Interviewer: The target is a STAS domain-containing protein from Armatimonadota, with this sequence: MYLLSLHEDRSLIEASLGGRVTADEVSVLLDEIDEIVDQFESQGFSLLIDHSLAKTMDQHARAQLADLKDACLSRGAMKIVTVVASDEEVARNVNERFHWAMEGREQYVLDSSRIEWPATKVARTSLAA

The starting minibinder is: MKYTSEDVVELGIEMHDEVQATENEEELEKAKEKYEKIFSEASKGQPPEVKEEFDFVMGLQGLVVSEKLAELILKEFKDEGKDDKNEQ

A model of the two together, with the target as the first chain:
């Protein structure tokens, strides 16, 4: 199961994944994210994916999540932060997504409380006009 | 040697590719030592911004090497797939 939240003040999409995470569930999540991004008219956004409390995420679900991240990056994601359950998962994800991690477009953490999100001037100006 | 921010990215990609191509712990240790030396040398005398980029990539190298080591250890257990393997 997942919960999807929009934080307009930061142009931040937050997805929390729990329980048994399946590839089909991640595919549905991407469809919902695409609908939200369509409403932003190609403005930049950030993505927080928290699956630190997921009980299971098999190889197929992880592969679909990588496809979701690729799609979001192509749609204008300025930064994707993923909250994982262990240091081993941090290392695995950094290794699998190395070029994005090195360029600062993807970050893997155990806790999202200290994340600095990219500036969202365009979103604020658009709302004021 | 003199390095730019673009050179840091290229070295990071080269390090990652070389680590991924290793097939055993001996090759991995050699790749690790090679790039630790390269990154240490390359960061000397650079502008602060470039030094920070090298420090960041060196931190990521630690994660990449750790993950590859775990993979190689797992492959060794699968290749040795019988209980007659001694751990020492």
């Amino acid at each position: 199961m997942y919960l999807l939240s929009l934080h307009e003040d930061r142009s931040l999409i937050e997805a929390s994944l729990g329980g048994r995470v399946t590839a089909d569930e991640v595919s549905v999540l991407l469809d919902e994210i695409d609908e939200i991004v369509d409403q932003f008219e190609s403005q930049g956004f950030s993505l927080l994916i928290d699956h630190s409390l997921a009980k299971t995420m098999d190889q197929h679900a992880r592969a679909q999540l990588a496809d979701l991240k690729d799609a979001c990056l192509s749609r204008g994601a300025m930064k994707i932060v993923t909250v994982v359950a262990s240091d081993e998962e941090v290392a695995r994800n950094v290794n699998e997504r190395f070029h994005w991690a090195m360029e600062g477009r993807e970050q893997y953490v155990l806790d999202s409380s200290r994340i600095e999100w990219p500036a969202t001037k365009v979103a604020r100006t658009s709302l004021a006009a | 040697m003199k390095y730019t921010s673009e050179d840091v990215v290229e070295l990071g990609i080269e390090m990652h590719d070389e680590v991924q191509a290793t097939e055993n712990e001996e090759e991995l240790e050699k790749a690790k030592e090679k790039y630790e030396k390269i990154f240490s040398e390359a960061s000397k005398g650079q502008p602060p911004e470039v030094k920070e980029e090298f420090d960041f990539v060196m931190g990521l190298q630690g994660l990449v090497v750790s993950e590859k080591l775990a993979e190689l250890i797992l492959k060794e257990f699968k290749d040795e797939g019988k209980d007659d393997k001694n751990e020492q």

All the structures and outcomes here are computed predictions, untested by experiment.

How does a mutant with L60R and L63S, both in binder helix 3, fare?

Designer: It comes out far behind the starting design in the prediction. Binder L60 lies against target F98, A101 and M102, and binder L63 against target A91 and V94. The mutant cannot be placed reliably on the target. A charged arginine and a small polar serine probably suit this nonpolar surface poorly, though I can't separate their effects. The starting design remains the reference, the best so far.

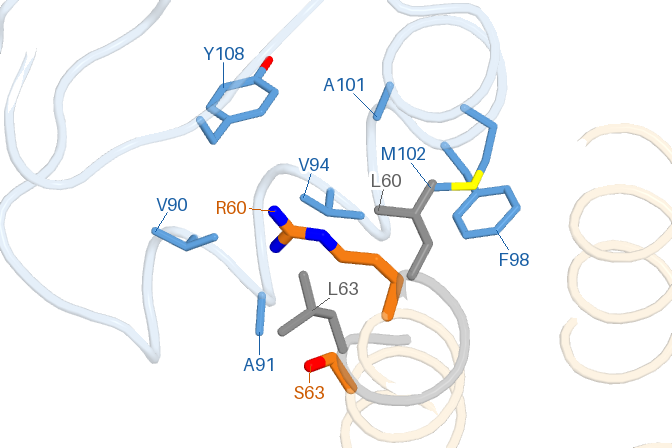
L60R and L63S, with old side chains in gray, new ones in orange, and target residues including A91, V94, F98 and M102 in blue. Only one of the repeated predictions is pictured each time, with dashes for its possible hydrogen bonds; the description keeps to bonds found in a majority of the models.

Interviewer: What about Q20N, in helix 1?

Designer: That mutant is superior by the score and becomes the reference. Both amides hydrogen-bond to target N95, but asparagine is one methylene shorter. Binder V64 also gains contact with target N95, while binder F56 loses target A101. The shorter link may let the helices settle more snugly around N95.

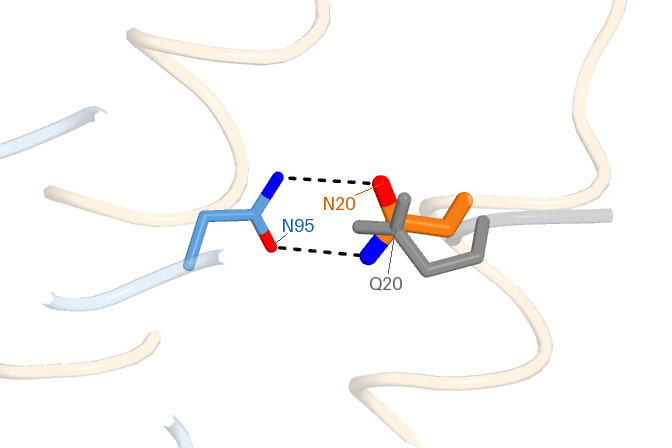
Q20N beside target N95.

Interviewer: And H16V in helix 1 with V57E in helix 3?

Designer: The pair is predicted to bind much more weakly, so neither is kept. Binder H16 hydrogen-bonds to both the side chain and backbone of target N95 and rests against target F98, while binder V57 meets target M102. No dependable binding arrangement emerges for the mutant. Valine's side chain cannot make those bonds, and glutamate brings charge to a nonpolar contact, so either could be responsible.

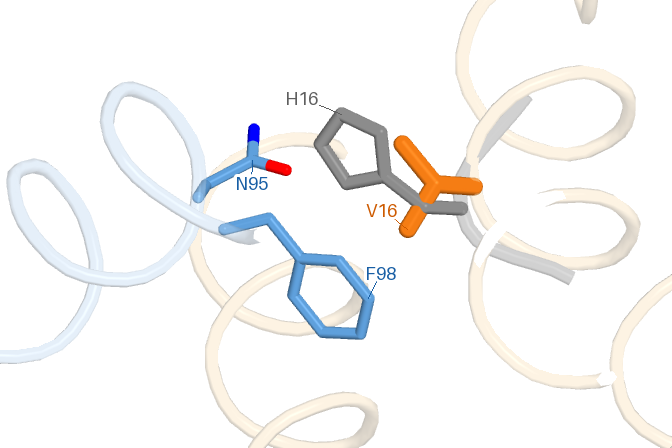
H16V, overlaid on the earlier design's pose, with target N95 and F98.

Interviewer: What happens with V9Y and N20K, both in helix 1?

Designer: By the score, this mutant is far inferior, and the reference stands. Tyrosine touches target M102 as valine does, but lysine only grazes target N95, without the hydrogen bond. Packing shifts too: binder L60 gains target V94 and binder Q61 gains target F98, while binder M15 and E67 lose target F98 and A91, respectively. I suspect the missing bond, although the bulky tyrosine may contribute.

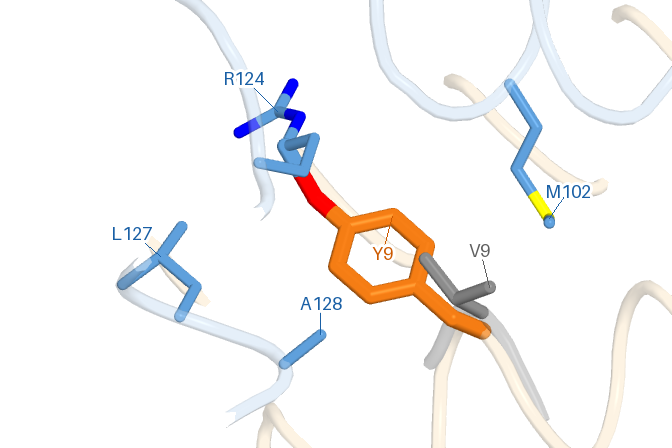
V9Y, with the old binder overlaid on the new pose, near target M102, R124, L127 and A128.

Interviewer: How do the helix 3 neighbors F56K and V57I do together?

Designer: They come out behind in the prediction and are dropped. Both original residues sit against target M102. Isoleucine preserves that contact, but lysine merely brushes target A101 through G104. Losing the ring's packing is a plausible cause, though the mutations aren't tested separately.

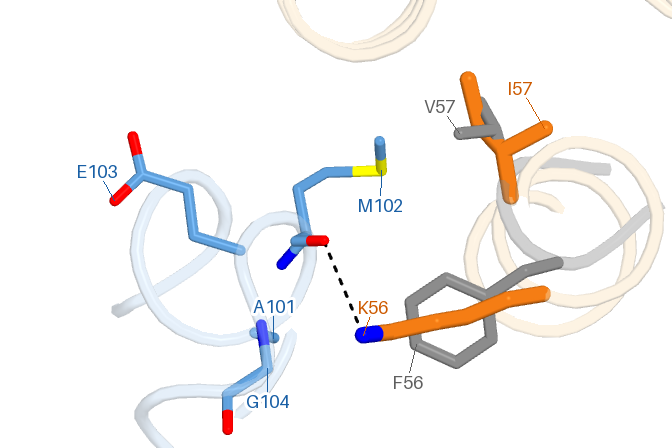
F56K and V57I with target A101, M102, E103 and G104.

Interviewer: What does N20A do alone?

Designer: Predicted binding is much weaker, so asparagine stays. Alanine has no amide to bond with target N95 and makes no lasting contact with the target. This single mutation suggests that the hydrogen bond matters a great deal, which also fits the mutant containing N20K.

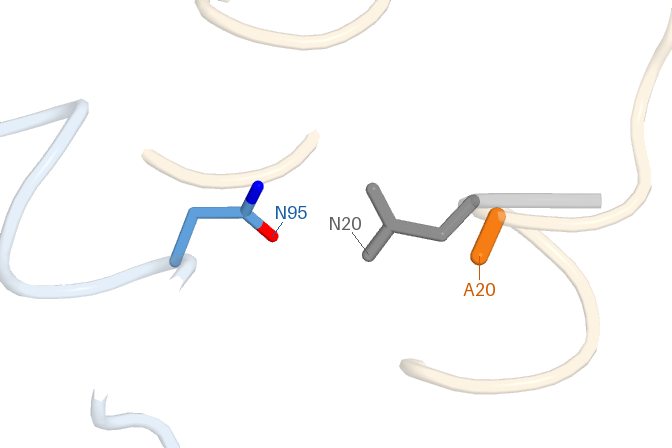
N20A beside target N95.

Interviewer: And F56I by itself?

Designer: It is inferior to the reference by the score. Isoleucine fails to hold phenylalanine's contact with target M102, and binder I13 loses that methionine as well. Being hydrophobic is apparently not enough here. The ring's reach and broad face probably count, and F56 is retained.

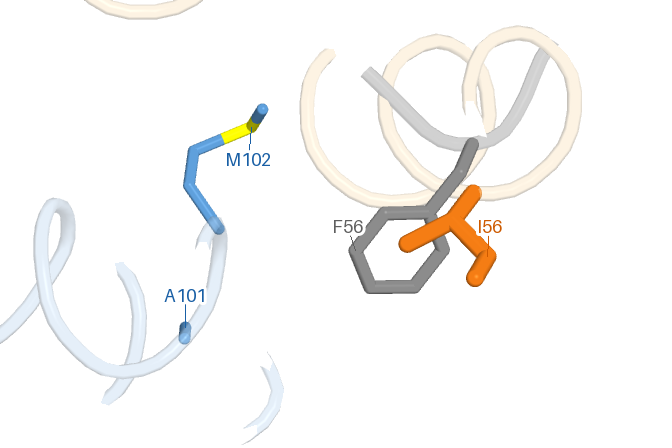
F56I with target A101 and M102.

Interviewer: What comes of V9K in helix 1 with E67H in helix 3?

Designer: This mutant comes out ahead in the prediction, and both mutations join Q20N in the reference. Lysine keeps the contact with target M102 and reaches target E103, forming a salt bridge. Histidine lies against target A91, R92 and N95, just as glutamate does. Binder I13 and Q61 gain contact with target F98 as binder M15 loses it, and binder L60 picks up target V94. The salt bridge is an appealing explanation, but neither mutation can be credited alone.

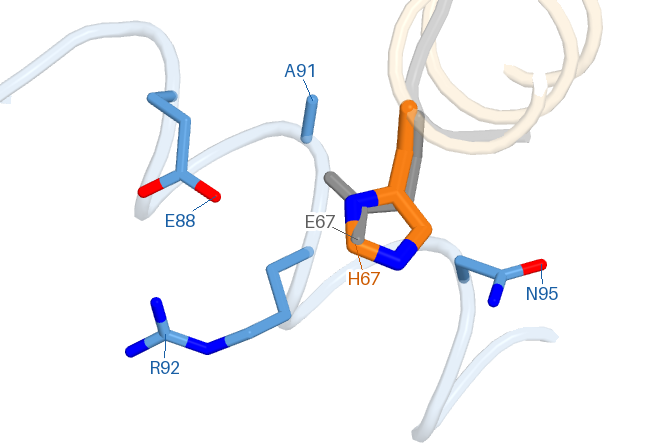
E67H with target E88, A91, R92 and N95.

Interviewer: Suppose that histidine becomes tyrosine, H67Y?

Designer: The score is essentially unchanged, so histidine stays. Either ring contacts target A91, R92 and N95. The position seems to have room for a larger ring without benefiting from it.

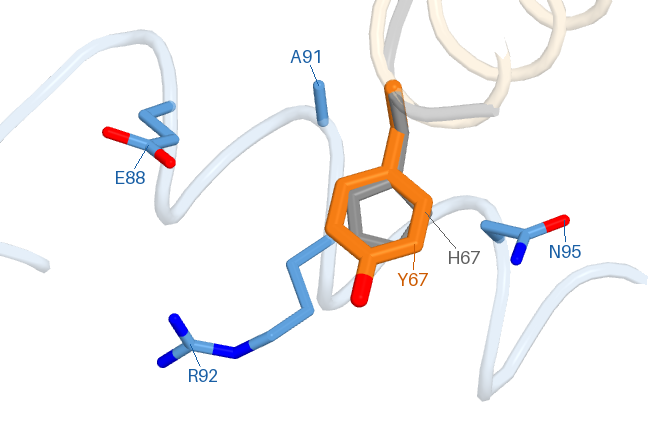
H67Y with target E88, A91, R92 and N95.

Interviewer: How about L60F, in helix 3?

Designer: It falls far behind in the prediction and is discarded. Phenylalanine touches the same target residues as leucine: V94, F98, A101 and M102. Around it, however, binder I13 and Q61 lose target F98, and binder V64 loses target N95. My inference is that the larger, rigid ring props the interface apart at its center.

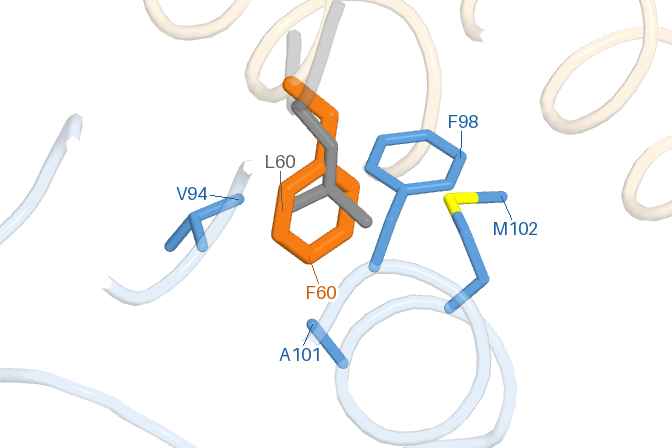
L60F among target V94, F98, A101 and M102.

Interviewer: What is the effect of H16R, in helix 1?

Designer: The mutant is predicted to bind more weakly, and H16 remains. Arginine still meets target F98 and bonds to the backbone of target N95, but the bond to that residue's side chain disappears. Histidine's compact ring may be better shaped to make both bonds at once.

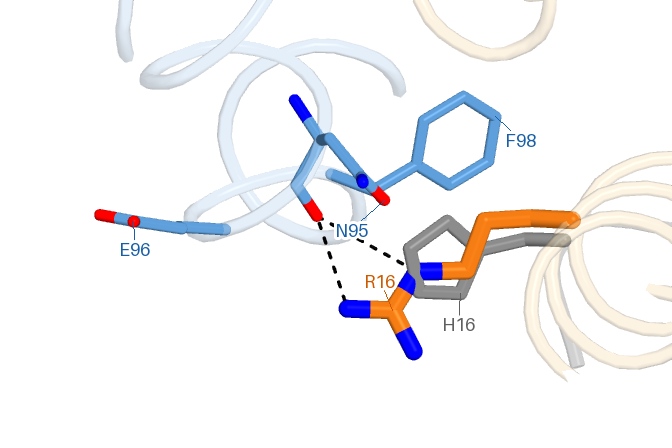
H16R with target N95, E96 and F98.

Interviewer: And H16Q, combined with E36S in helix 2?

Designer: That combination is inferior by the score, so we keep neither. Glutamine preserves both hydrogen bonds to target N95 and the contact with target F98, and binder position 36 has no persistent target contact before or after. The contacts don't explain this result, and either mutation could carry the cost.

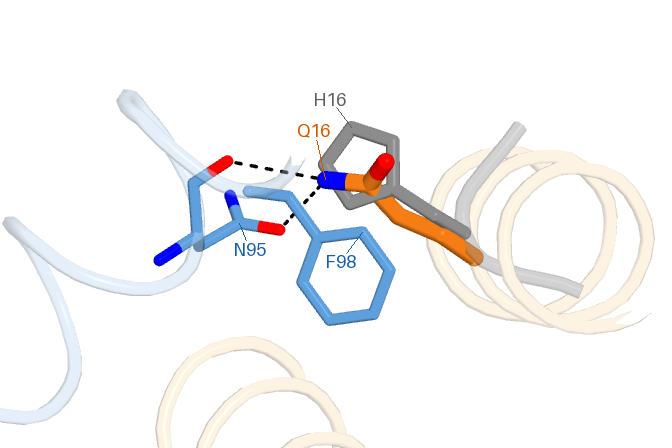
H16Q with target N95 and F98.

Interviewer: Further along helix 3, what do K68R and A70L give?

Designer: They come out about level with the reference, which stays as it is. Neither lysine nor arginine at binder position 68 engages the target steadily. Leucine at 70 reaches target E88, which alanine does not, but a nonpolar side chain against a charged residue may offer little.

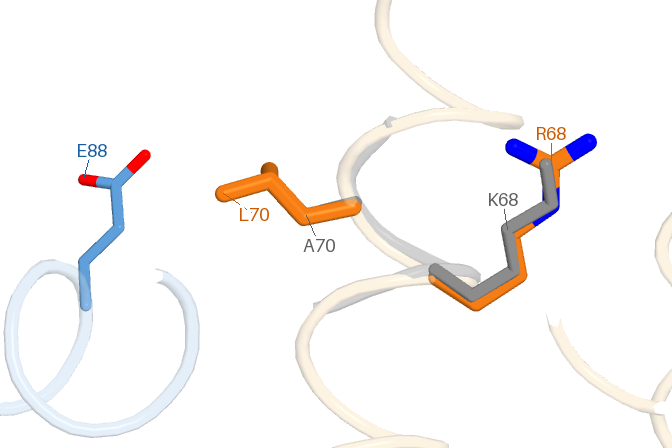
A70L and K68R with target E88.

Interviewer: What about K9R together with H67P?

Designer: Much weaker binding is predicted, and both are set aside. Arginine keeps target M102 but loses the salt bridge to target E103, despite its positive charge. Proline touches target A91 but gives up R92 and N95. Binder I13 and Q61 also lose target F98, and binder L60 loses target V94. Proline lacks the backbone hydrogen needed for helical bonding and may distort helix 3, though the lost salt bridge could matter too.

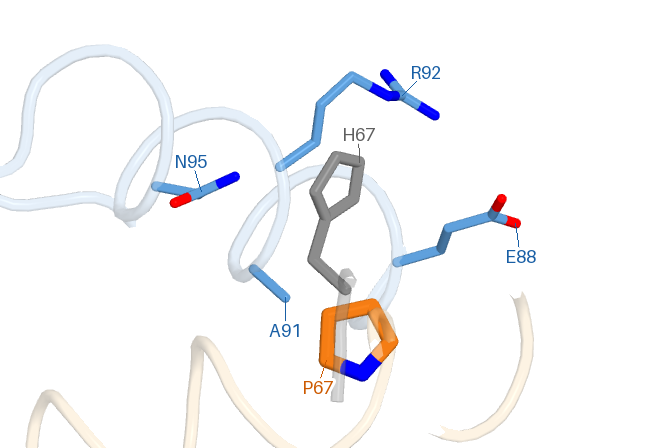
H67P with target E88, A91, R92 and N95.

Interviewer: How does F56A with V64Y compare?

Designer: It is far inferior by the score and is not carried forward. In the reference, binder F56 covers target M102, and binder V64 fits against target N95 and F98. The mutant's placement is too uncertain to read contacts from. Alanine may leave a gap while tyrosine crowds a close fit, but their shares are unknown.

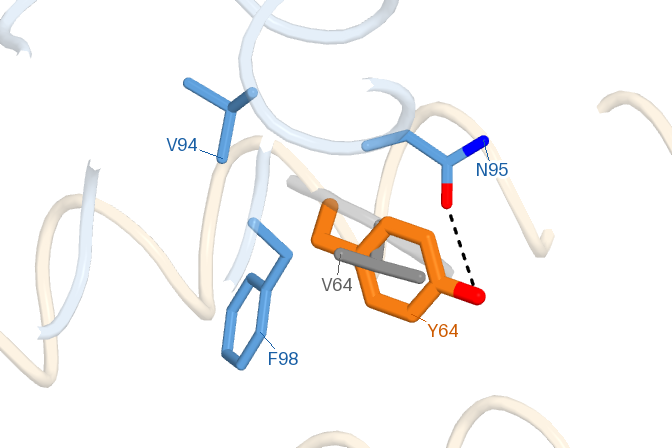
V64Y with target V94, N95 and F98.

Interviewer: And V64I alone?

Designer: The prediction is about even, so valine stays. Isoleucine keeps target N95 and F98 and adds V94. Meanwhile binder M15 regains target F98, binder I13 and Q61 lose it, and binder L60 loses target V94. The extra carbon seems to redistribute the packing without improving it.

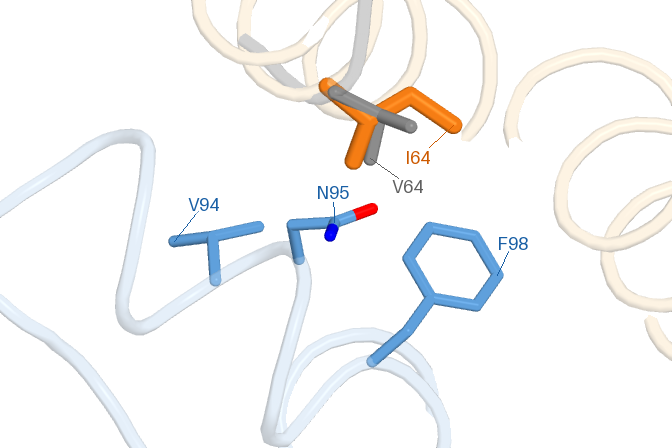
V64I with target V94, N95 and F98.

Interviewer: Which design is best overall?

Designer: The one carrying V9K, Q20N and E67H. It comes out far ahead of the starting design in the prediction, with a confidently modelled interface. Its sequence is: MKYTSEDVKELGIEMHDEVNATENEEELEKAKEKYEKIFSEASKGQPPEVKEEFDFVMGLQGLVVSHKLAELILKEFKDEGKDDKNEQ

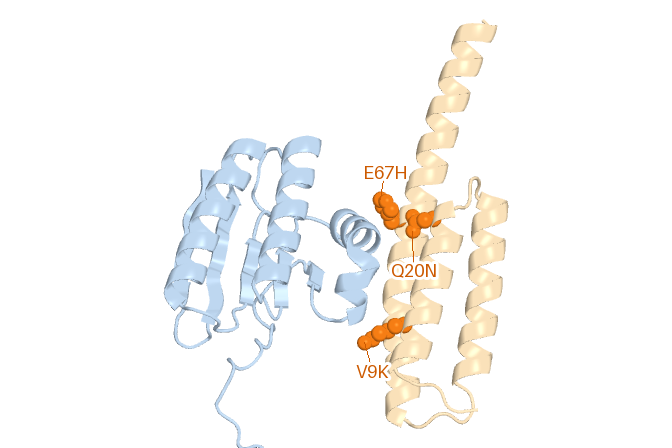
The whole final complex, with the target in pale blue, the binder in pale orange, and side chains that differ from the start as orange spheres.

Interviewer: So what does this target want from a binder?

Designer: The predictions favor nonpolar side chains on helices 1 and 3, closely fitted around target V94, F98 and M102. On the binder, that means leucine at the central position 60, phenylalanine at 56, and valine or isoleucine at 64. Binder I13, V57, Q61 and L63 complete the packing, though none is tested alone.

They also favor hydrogen bonds to target N95, best supplied here by binder H16 and N20. At the edges, they prefer binder K9, which reaches target E103, paired with histidine or tyrosine at 67 against target A91, R92 and N95.

The single mutations argue against removing the amide at binder position 20, putting arginine at 16, trading the ring at 56 for isoleucine, or enlarging 60 to phenylalanine. Less certainly, since the evidence comes from pairs, the predictions disfavor charged or small polar residues in the nonpolar patch, a large ring at 64, and proline at 67.